Substitutions at an antibody Fv interface with a NifB/NifX family protein

The target is a molybdenum-iron cluster-binding protein of the NifB/NifX family from an unclassified Desulfuromonas, and the sequence shown may be only one domain of it. Proteins of this family take part in the assembly of nitrogenase cofactors.

Target sequence: MRIAVASKSGTEVDQHFGHAEKFHIYEIGESCASPAKISEVPVVKFCSADPDHVFSHSRMAGILAALDGCALMVTAQIGDYPRQELEKAGIRHVSASGPIEEAICSALHAGNHCHCRSSGCSS

The site combines several surfaces. A helix presents the small, mostly nonpolar residues Ala61, Gly62, Leu64 and Ala65, and the loop after it carries the acidic Asp68, followed by Gly69, Cys70 and Ala71. A second helix contributes Glu87, Lys88 and Ala89 and runs into Gly90. Strand residues Met1, Arg2, Glu27 and Ile28 form another edge, next to Gly29, Glu30 and His113.

The binder is an antibody Fv. H: marks its heavy chain and L: its light chain; residues are numbered sequentially along each chain.

Starting design: VH: QVQLQESGPGLVKPSETLSLTCSVSGAPYSVYHWIWIRQPAGKGLEWIGRFLYDGTTNYNPSLRSRVTMSVDTSKNQFSLKLTSVTAADTAVYYCARKDYGSSGSPFKFYWGQGTLVTVSS VL: DIQMTQSPATLSASVGDRVSITCRASQSIFILLAWYQQKPGKAPKLLIYKASNLASGVPSRFSGSGSGSEFTLTISSLQPDDFAIYYCQQQNKYPFTFGQGTKVEIK

In silico complex, binder last:
């Protein structure tokens, strides 16, 4: 499973979806061993100085194209419009904080996608 | 409304280069994946590679040493080159395109009609 | 490369039948699977993406299920327009490999 994470620090879930200029891509196997970072994907950030949303559809389309292959998005926060667009694309969103690997395992455990022991997302 | 059309020679000699162009019409969206897929007669589908709107490319490793994809945005054209062809490269070649930002869905997926390329002496 | 194995290779059925086609991946692809329909002399058509999402304009009698390494395409009530070849494709790791196809024929 491929997971996209918004992170400014690179270690914690600490960034709003709309402010991300890149997403950190993680992969986790069926055994739910510790998630591993596999790449970063640059995007044009969703939020801009244009509150009238003139380019919000085009920015969202660019993010969705870059995330084609991901099943989960983990951010600190997200607005209603991008959340709905992720759902339409079959990408589940989870709001979280704290260490990225723990946030991923917690999100997957709550969704029953894998067995996790304690906080490490392993059986 | 978006239409794709493959063009190129239907016959290519062994050891030469297969060159195909896919043209798009119908006001295509600017955020997309371009894709080449081929199908030998009476057989299944083989993914050749894709070209993302930002220039990122990914090729099938079995073809990587022989395949090149390119886009001419001024002409709305997507091209495939396959070098050193053999009879095993005889197939119907399809271009395909995923356009993002479509209303009502995350993308629209378009296929060309396909073009037969025969590799023969 | 991830190998995709479909079964059966050929399926004979009558109009109105419920039919199911299975696709197995040689390793986990999570939900990153697409199903296509192809009629003779025509390009494939996307039916299902991400294992269970119905593509735009596809009739609701088509459904997809599964995750990990085993997936099923179901047609709840077969129609004359559904006699075709069906392919699965994994979209988890390059190259995005296809299954060998399942031909659905009229009985």
């Amino acid at each position: 499973m491929r997971i996209a994470v918004a992170s400014k620090s690179g270690t914690e879930v600490d960034q709003h979806f709309g402010h991300a200029e890149k997403f950190h891509i993680y992969e986790i196997g069926e055994s739910c061993a510790s998630p591993a970072k596999i790449s970063e994907v640059p995007v044009v950030k969703f939020c801009s100085a244009d509150p009238d949303h003139v380019f919000s559809h085009s920015r969202m389309a660019g993010i969705l194209a870059a995330l084609d292959g991901c099943a989960l998005m983990v951010t600190a926060q997200i607005g209603d419009y991008p959340r709905q667009e992720l759902e339409k694309a079959g990408i589940r969103h989870v709001s979280a904080s704290g260490p990225i690997e723990e946030a991923i395992c917690s999100a997957l455990h709550a969704g029953n996608h894998c067995h996790c022991r304690s906080s490490g997302c392993s059986s | 409304q978006v239409q794709l059309q493959e063009s190129g020679p239907g016959l290519v000699k062994p050891s030469e280069t297969l060159s195909l162009t896919c043209s798009v019409s119908g006001a295509p969206y600017s955020v997309y994946h371009w894709i080449w897929i081929r199908q030998p007669a009476g057989k299944g589908l083989e993914w050749i590679g894709r070209f993302l709107y930002d220039g990122t490319t990914n090729y099938n490793p079995s073809l990587r040493s022989r395949v090149t994809m390119s886009v001419d945005t001024s002409k709305n054209q997507f091209s495939l080159k396959l070098t050193s062809v053999t009879a095993a490269d005889t197939a119907v070649y399809y271009c395909a395109r995923k356009d993002y930002g479509s209303s009502g869905s995350p993308f629209k997926f378009y296929w060309g009609q396909g073009t037969l390329v025969t590799v023969s002496s | 490369d991830i190998q995709m194995t479909q079964s059966p290779a050929t399926l004979s059925a009558s109009v109105g039948d419920r039919v199911s086609i299975t696709c197995r991946a040689s390793q986990s692809i999570f939900i990153l699977l697409a199903w296509y329909q192809q009629k003779p002399g025509k390009a494939p058509k996307l039916l299902i993406y991400k294992a269970s999402n119905l593509a735009s304009g596809v009739p609701s009698r088509f459904s997809g299920s599964g995750s990990g390494s085993e997936f099923t395409l179901t047609i709840s009530s077969l129609q004359p327009d559904d006699f075709a070849i069906y392919y699965c494709q994994q979209q988890n790791k390059y190259p995005f490999t296809f299954g060998q196809g399942t031909k659905v024929e009229i009985k």

In the starting model the heavy chain covers the first helix and Asp68, where H:Lys98 forms a salt bridge. The light chain covers the strand edge and the second helix. All structures and binding outcomes here are computational estimates derived from predicted interfaces; none has been measured, and whether any design binds is unknown.

Mutant 1. When L:F30L is applied, contact with the target should weaken greatly, by prediction. In the starting design, L:Phe30 sits in CDR-L1 against target Met1, Ile28 and Gly29. No reliable placement is predicted for L:Leu30, so its contacts cannot be read. Leucine is smaller and not aromatic, which may leave this edge less well covered. The starting design remains the running best.

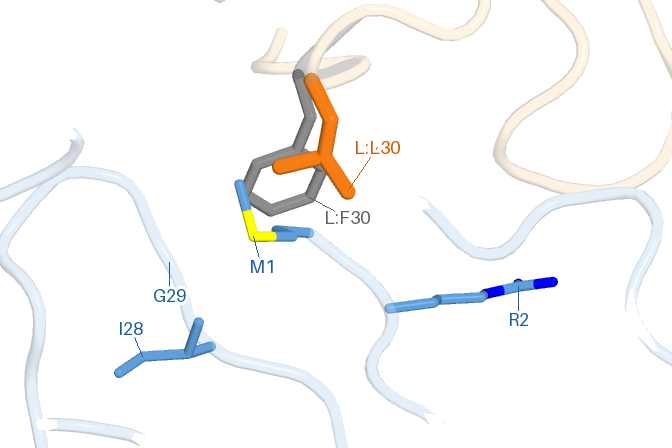
Close-up of L:F30L laid onto the earlier design's pose, with the old side chain gray, the new one orange, and target residues Met1, Arg2, Ile28 and Gly29 blue. Here and below, any dashes link polar atoms that lie close in one sampled model; the text goes by what most predictions agree on, which may be fewer bonds.

Mutant 2. Entry for L:N92D; relative to the running best, predicted binding improves. L:Asn92, in CDR-L3, hydrogen-bonds to target Arg2 through its backbone. L:Asp92 keeps that bond, and its side chain adds one to the backbone of Met1. The new negative charge also plausibly suits the neighborhood of the positively charged Arg2. Nearby, L:Leu32 moves from Gly69 to Met1 and L:Gln27 gains contact with Glu30, while H:Val31 loses its firm packing on Gly62. This mutant becomes the running best.

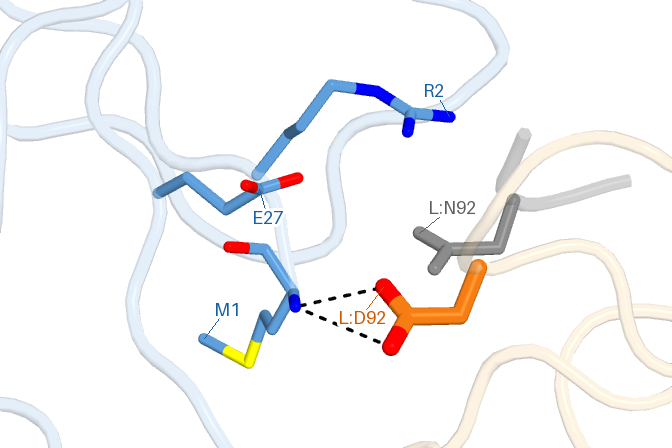
Close-up of L:N92D with target residues Met1, Arg2 and Glu27.

Mutant 3. The combination of H:V31P, L:F30L, L:L32Y and L:F96Y probably impairs binding severely, according to the prediction. In the running best, L:Phe30 packs on target Met1 and His113, and L:Leu32 on Met1 and Ala71; H:Val31 and L:Phe96 make only marginal contacts, the former with the first helix and the latter with Arg2. The mutant's interface is not predicted reliably enough to compare. L:F30L alone is already predicted to be very costly, so it may account for much of the loss, but the other three shares are unresolved. The running best is unchanged.

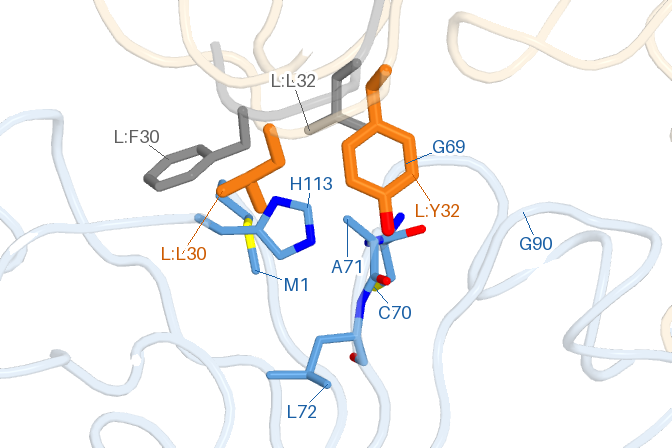
Close-up of L:F30L and L:L32Y laid onto the earlier design's pose, with target residues Met1, Gly69, Cys70, Ala71, Leu72, Gly90 and His113.

Mutant 4. As for H:V31Y, L:K50G and L:F96H together, the binder ends up binding worse, by prediction. H:Tyr31 gains packing on target Ser58, Ala61 and Gly62. Against that, L:Lys50 in CDR-L2 had hydrogen-bonded through its side chain to the backbones of Asp68, Cys70 and Ala89, and L:Gly50, with no side chain to reach them, makes no steady contact. Neither does L:His96. The side-chain bond from L:Asp92 to Met1 and the packing of L:Leu32 there also disappear. The lost lysine contacts are a plausible contributor, though not an isolated one. The substitutions are not carried forward.

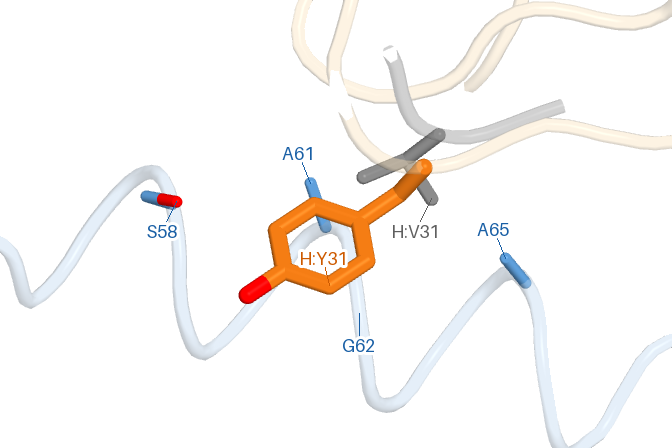
Close-up of H:V31Y with target residues Ser58, Ala61, Gly62 and Ala65.

Mutant 5. When H:P28S, H:H33Y, H:F109L and L:D92N are applied together, contact with the target should weaken greatly, by prediction. H:Pro28 and H:Phe109 have no steady target contact to lose. H:His33, in CDR-H1, hydrogen-bonds through its side chain to the backbone of target Ala65 and packs on Asp68; L:D92N reverses the substitution of mutant 2. The new contacts are not predicted with confidence. Placing a bulkier tyrosine at H:33 may contribute, but the set does not isolate it. The running best stands.

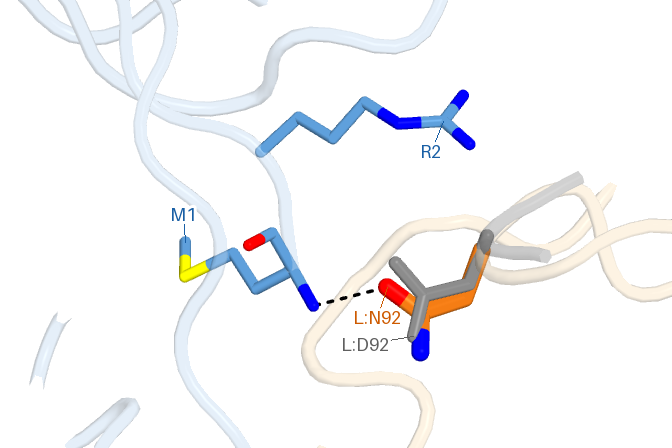
Close-up of L:D92N with target residues Met1 and Arg2.

Mutant 6. Entry for H:H33I, H:Y100F and L:S28N; relative to the running best, predicted binding improves. H:Ile33 gives up the hydrogen bond to target Ala65 but still packs on Asp68. H:Phe100, in CDR-H3, loses the tyrosine's hydrogen bond to Asp68 yet keeps its packing on Ala61, Leu64 and Ala65. L:Asn28 packs on Glu30, which the serine only grazed. Less polar side chains may suit the nonpolar helix face, although the three effects cannot be separated. All three substitutions enter the running best.

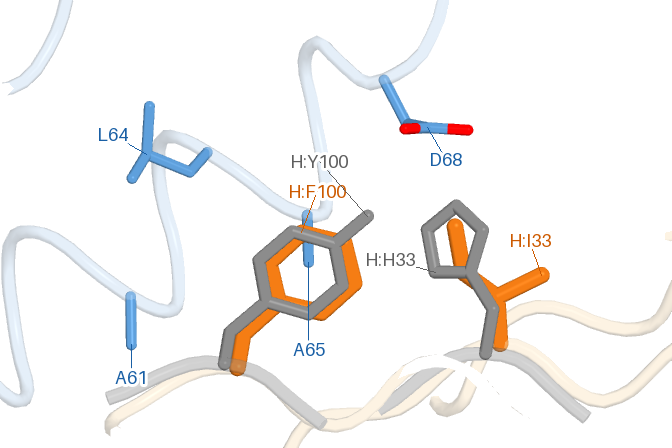
Close-up of H:Y100F and H:H33I with target residues Ala61, Leu64, Ala65 and Asp68.

Mutant 7. H:F109L probably makes no difference to binding, according to the prediction. This CDR-H3 position has no steady contact with the target as phenylalanine or as leucine, which fits the result. The running best keeps H:Phe109.

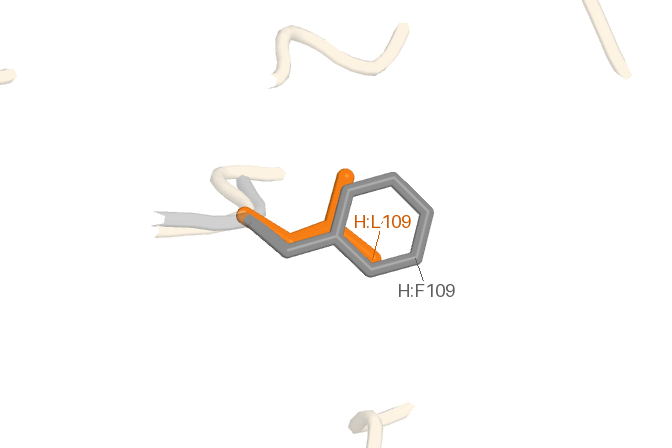
Close-up of H:F109L, with no target residue close enough to be drawn.

Mutant 8. As for H:L52I, L:F30L and L:L32N together, the binder ends up binding far worse, by prediction. Before the change, H:Leu52 in CDR-H2 packs on target Ala65, L:Phe30 on Met1, His113 and Cys114, and L:Leu32 on Met1 and Ala71. No trustworthy arrangement is predicted afterward. L:F30L again offers a likely partial cause, and a polar asparagine beside Met1 may add to it. None of the three is retained.

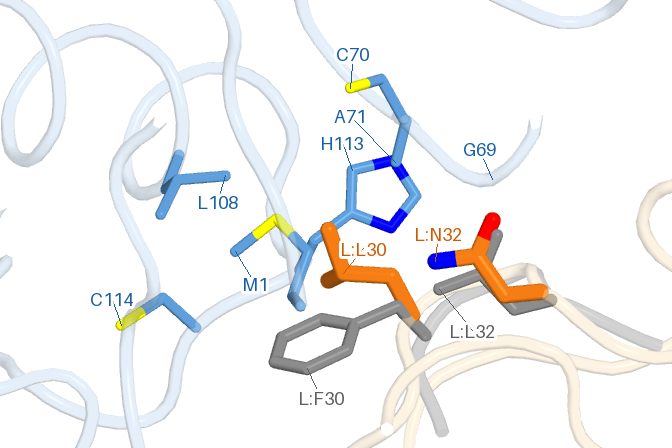
Close-up of L:F30L and L:L32N with target residues Met1, Gly69, Cys70, Ala71, Leu108, His113 and Cys114.

Mutant 9. When H:V31T, H:F100S, L:F30L and L:L32E are applied together, contact with the target should weaken greatly, by prediction. H:Phe100 had packed on target Ala61, Leu64 and Ala65, while L:Phe30 and L:Leu32 covered the Met1 edge. The replacement contacts cannot be read with confidence. Small, polar serine and charged glutamate are poor substitutes for nonpolar packing, so several losses may combine here. The running best is unchanged.

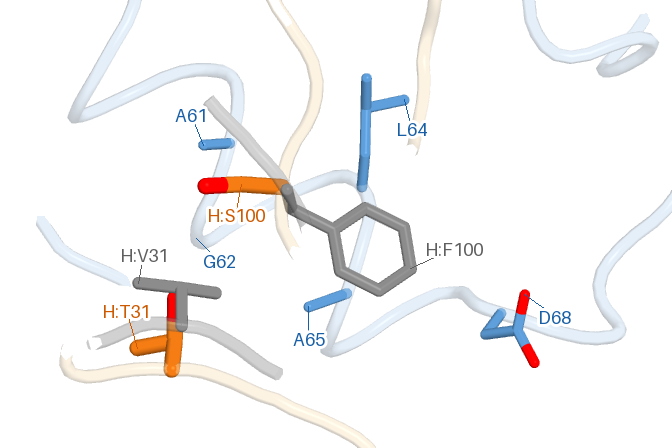
Close-up of H:F100S and H:V31T laid onto the earlier design's pose, with target residues Ala61, Gly62, Leu64, Ala65 and Asp68.

Mutant 10. Entry for L:Q91W; relative to the running best, predicted binding deteriorates sharply. In CDR-L3, both L:Gln91 and L:Trp91 make only marginal contact with target Arg2, and H:Phe100 even gains packing on Asp68. The contacts therefore do not explain the size of the loss. L:Gln91 is kept.

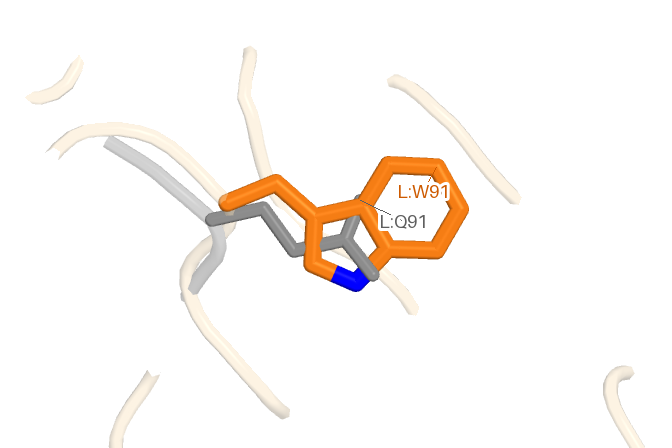
Close-up of L:Q91W, with no target residue close enough to be drawn.

Mutant 11. The combination of H:V31A, H:I33V and L:K50Y probably impairs binding severely, according to the prediction. The binder shifts on the target. H:Ala31 has no steady contact, H:Val33 only grazes Asp68, and L:Tyr50 packs on Ala65 instead of making the lysine's hydrogen bonds to the backbones of Cys70 and Ala89. The backbone bond from L:Asp92 to Arg2 is also lost. Smaller side chains at H:31 and H:33 may hold the helix less well, but no single change can be blamed. The running best stands.

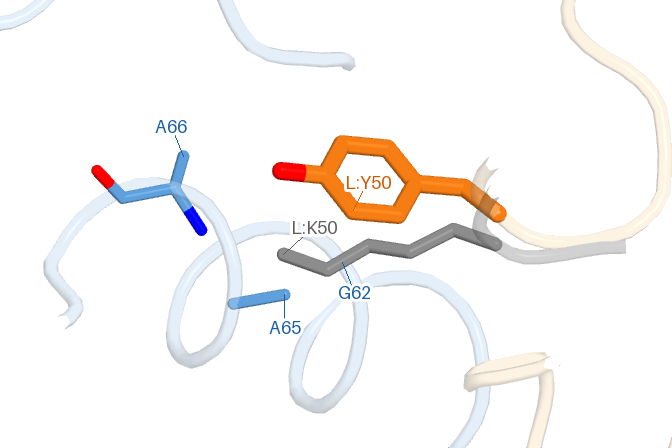
Close-up of L:K50Y, the old binder laid onto the new pose, with target residues Gly62, Ala65 and Ala66.

Mutant 12. As for L:Y49I, L:K50Q and L:D92A together, the binder ends up binding far worse, by prediction, and its pose shifts. L:Tyr49 had hydrogen-bonded through its side chain to the backbone of target Lys88, a bond isoleucine cannot form; L:Ile49 has no steady contact. L:Gln50 bonds to the Lys88 backbone rather than to Cys70 and Ala89. L:Ala92 cannot replace the aspartate's side-chain bond to Met1, and L:Phe30 and L:Leu32 also leave that residue. Lost polar contacts probably matter, in unknown proportions. None of the substitutions is carried forward.

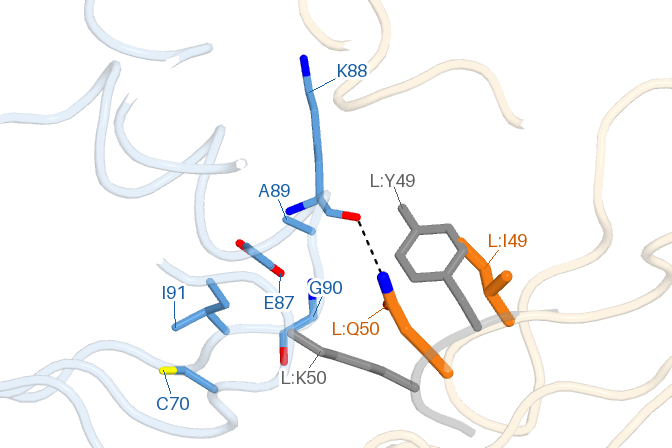
Close-up of L:K50Q and L:Y49I with target residues Cys70, Glu87, Lys88, Ala89, Gly90 and Ile91.

Mutant 13. When H:L52N, L:N53F, L:Q91E and L:F96Y are applied together, contact with the target should strengthen, by prediction. L:Phe53, in CDR-L2, packs on target Lys88 and Gly90, where asparagine made marginal contact. L:Tyr96 hydrogen-bonds to Arg2, which phenylalanine only grazed. H:Asn52 loses the leucine's packing on Ala65, but H:Ile33 now packs there, and H:Arg50 forms a salt bridge with Asp68. L:Glu91 still only brushes Arg2. The added packing and polar contacts plausibly outweigh the loss, without showing which substitution matters most. All four join the running best.

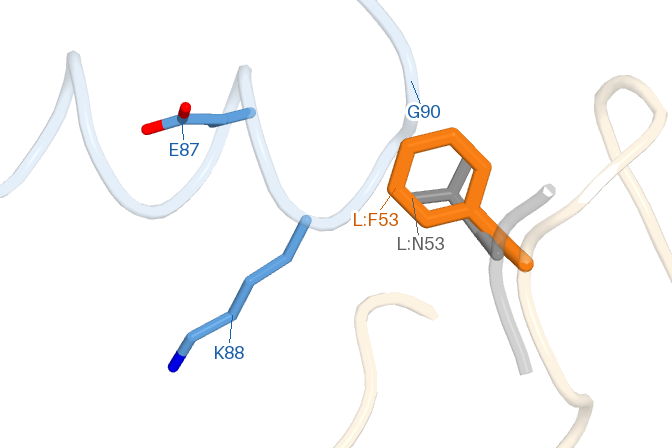
Close-up of L:N53F with target residues Glu87, Lys88 and Gly90.

Mutant 14. Entry for H:F100N, L:L32I, L:F53D and L:K93E; relative to the running best, predicted binding deteriorates sharply. H:Phe100 had packed on target Ala61, Leu64, Ala65 and Asp68, L:Leu32 on Met1, and L:Phe53 on Lys88 and Gly90, while L:Lys93 formed a salt bridge with Glu27. The mutant's own contacts are not reliably predicted. L:Glu93 would set like charges against each other at Glu27, one plausible cause among four changes. The running best is retained.

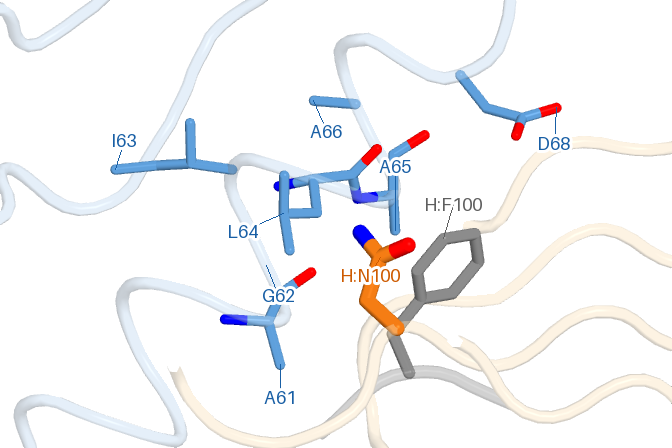
Close-up of H:F100N laid onto the earlier design's pose, with target residues Ala61, Gly62, Ile63, Leu64, Ala65, Ala66 and Asp68.

The overall best design is therefore mutant 13, which also carries the substitutions of mutants 2 and 6. It is predicted to bind far better than the starting design.

Final design: VH: QVQLQESGPGLVKPSETLSLTCSVSGAPYSVYIWIWIRQPAGKGLEWIGRFNYDGTTNYNPSLRSRVTMSVDTSKNQFSLKLTSVTAADTAVYYCARKDFGSSGSPFKFYWGQGTLVTVSS VL: DIQMTQSPATLSASVGDRVSITCRASQNIFILLAWYQQKPGKAPKLLIYKASFLASGVPSRFSGSGSGSEFTLTISSLQPDDFAIYYCQQEDKYPYTFGQGTKVEIK

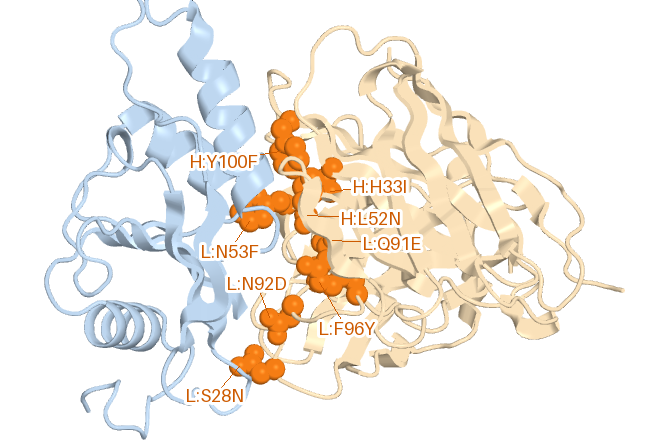
The whole final complex, with the target pale blue, the binder pale orange, and the side chains that differ from the start shown as orange spheres.

For this target, the predictions favor a binder that matches each surface separately. The helix face at Ala61, Leu64 and Ala65 favors nonpolar side chains: phenylalanine at H:100 and isoleucine at H:33 belong to the best design, whereas serine or asparagine at H:100 appears only in losing combinations. Asp68 favors positive charge, supplied by H:Lys98 and H:Arg50, though neither residue was varied.

At the Met1 edge, L:Phe30 is the clearest requirement, since leucine alone is predicted to be very costly. Leucine at L:32 is best kept; tyrosine, asparagine, glutamate and isoleucine all fail there, but always alongside other changes. Aspartate at L:92 is favored over asparagine by a direct comparison. Tyrosine at L:96 appears in both a losing and a winning set, so its value is less certain.

Around the second helix, the predictions favor keeping L:Tyr49 and L:Lys50 for their hydrogen bonds to the target's backbone, and placing an aromatic residue at L:53. L:Lys93 suits Glu27, where a negative charge is best avoided. Tryptophan at L:91 is also to be avoided, for reasons the contacts do not reveal. H:109, away from the interface, tolerates leucine and offers little to gain.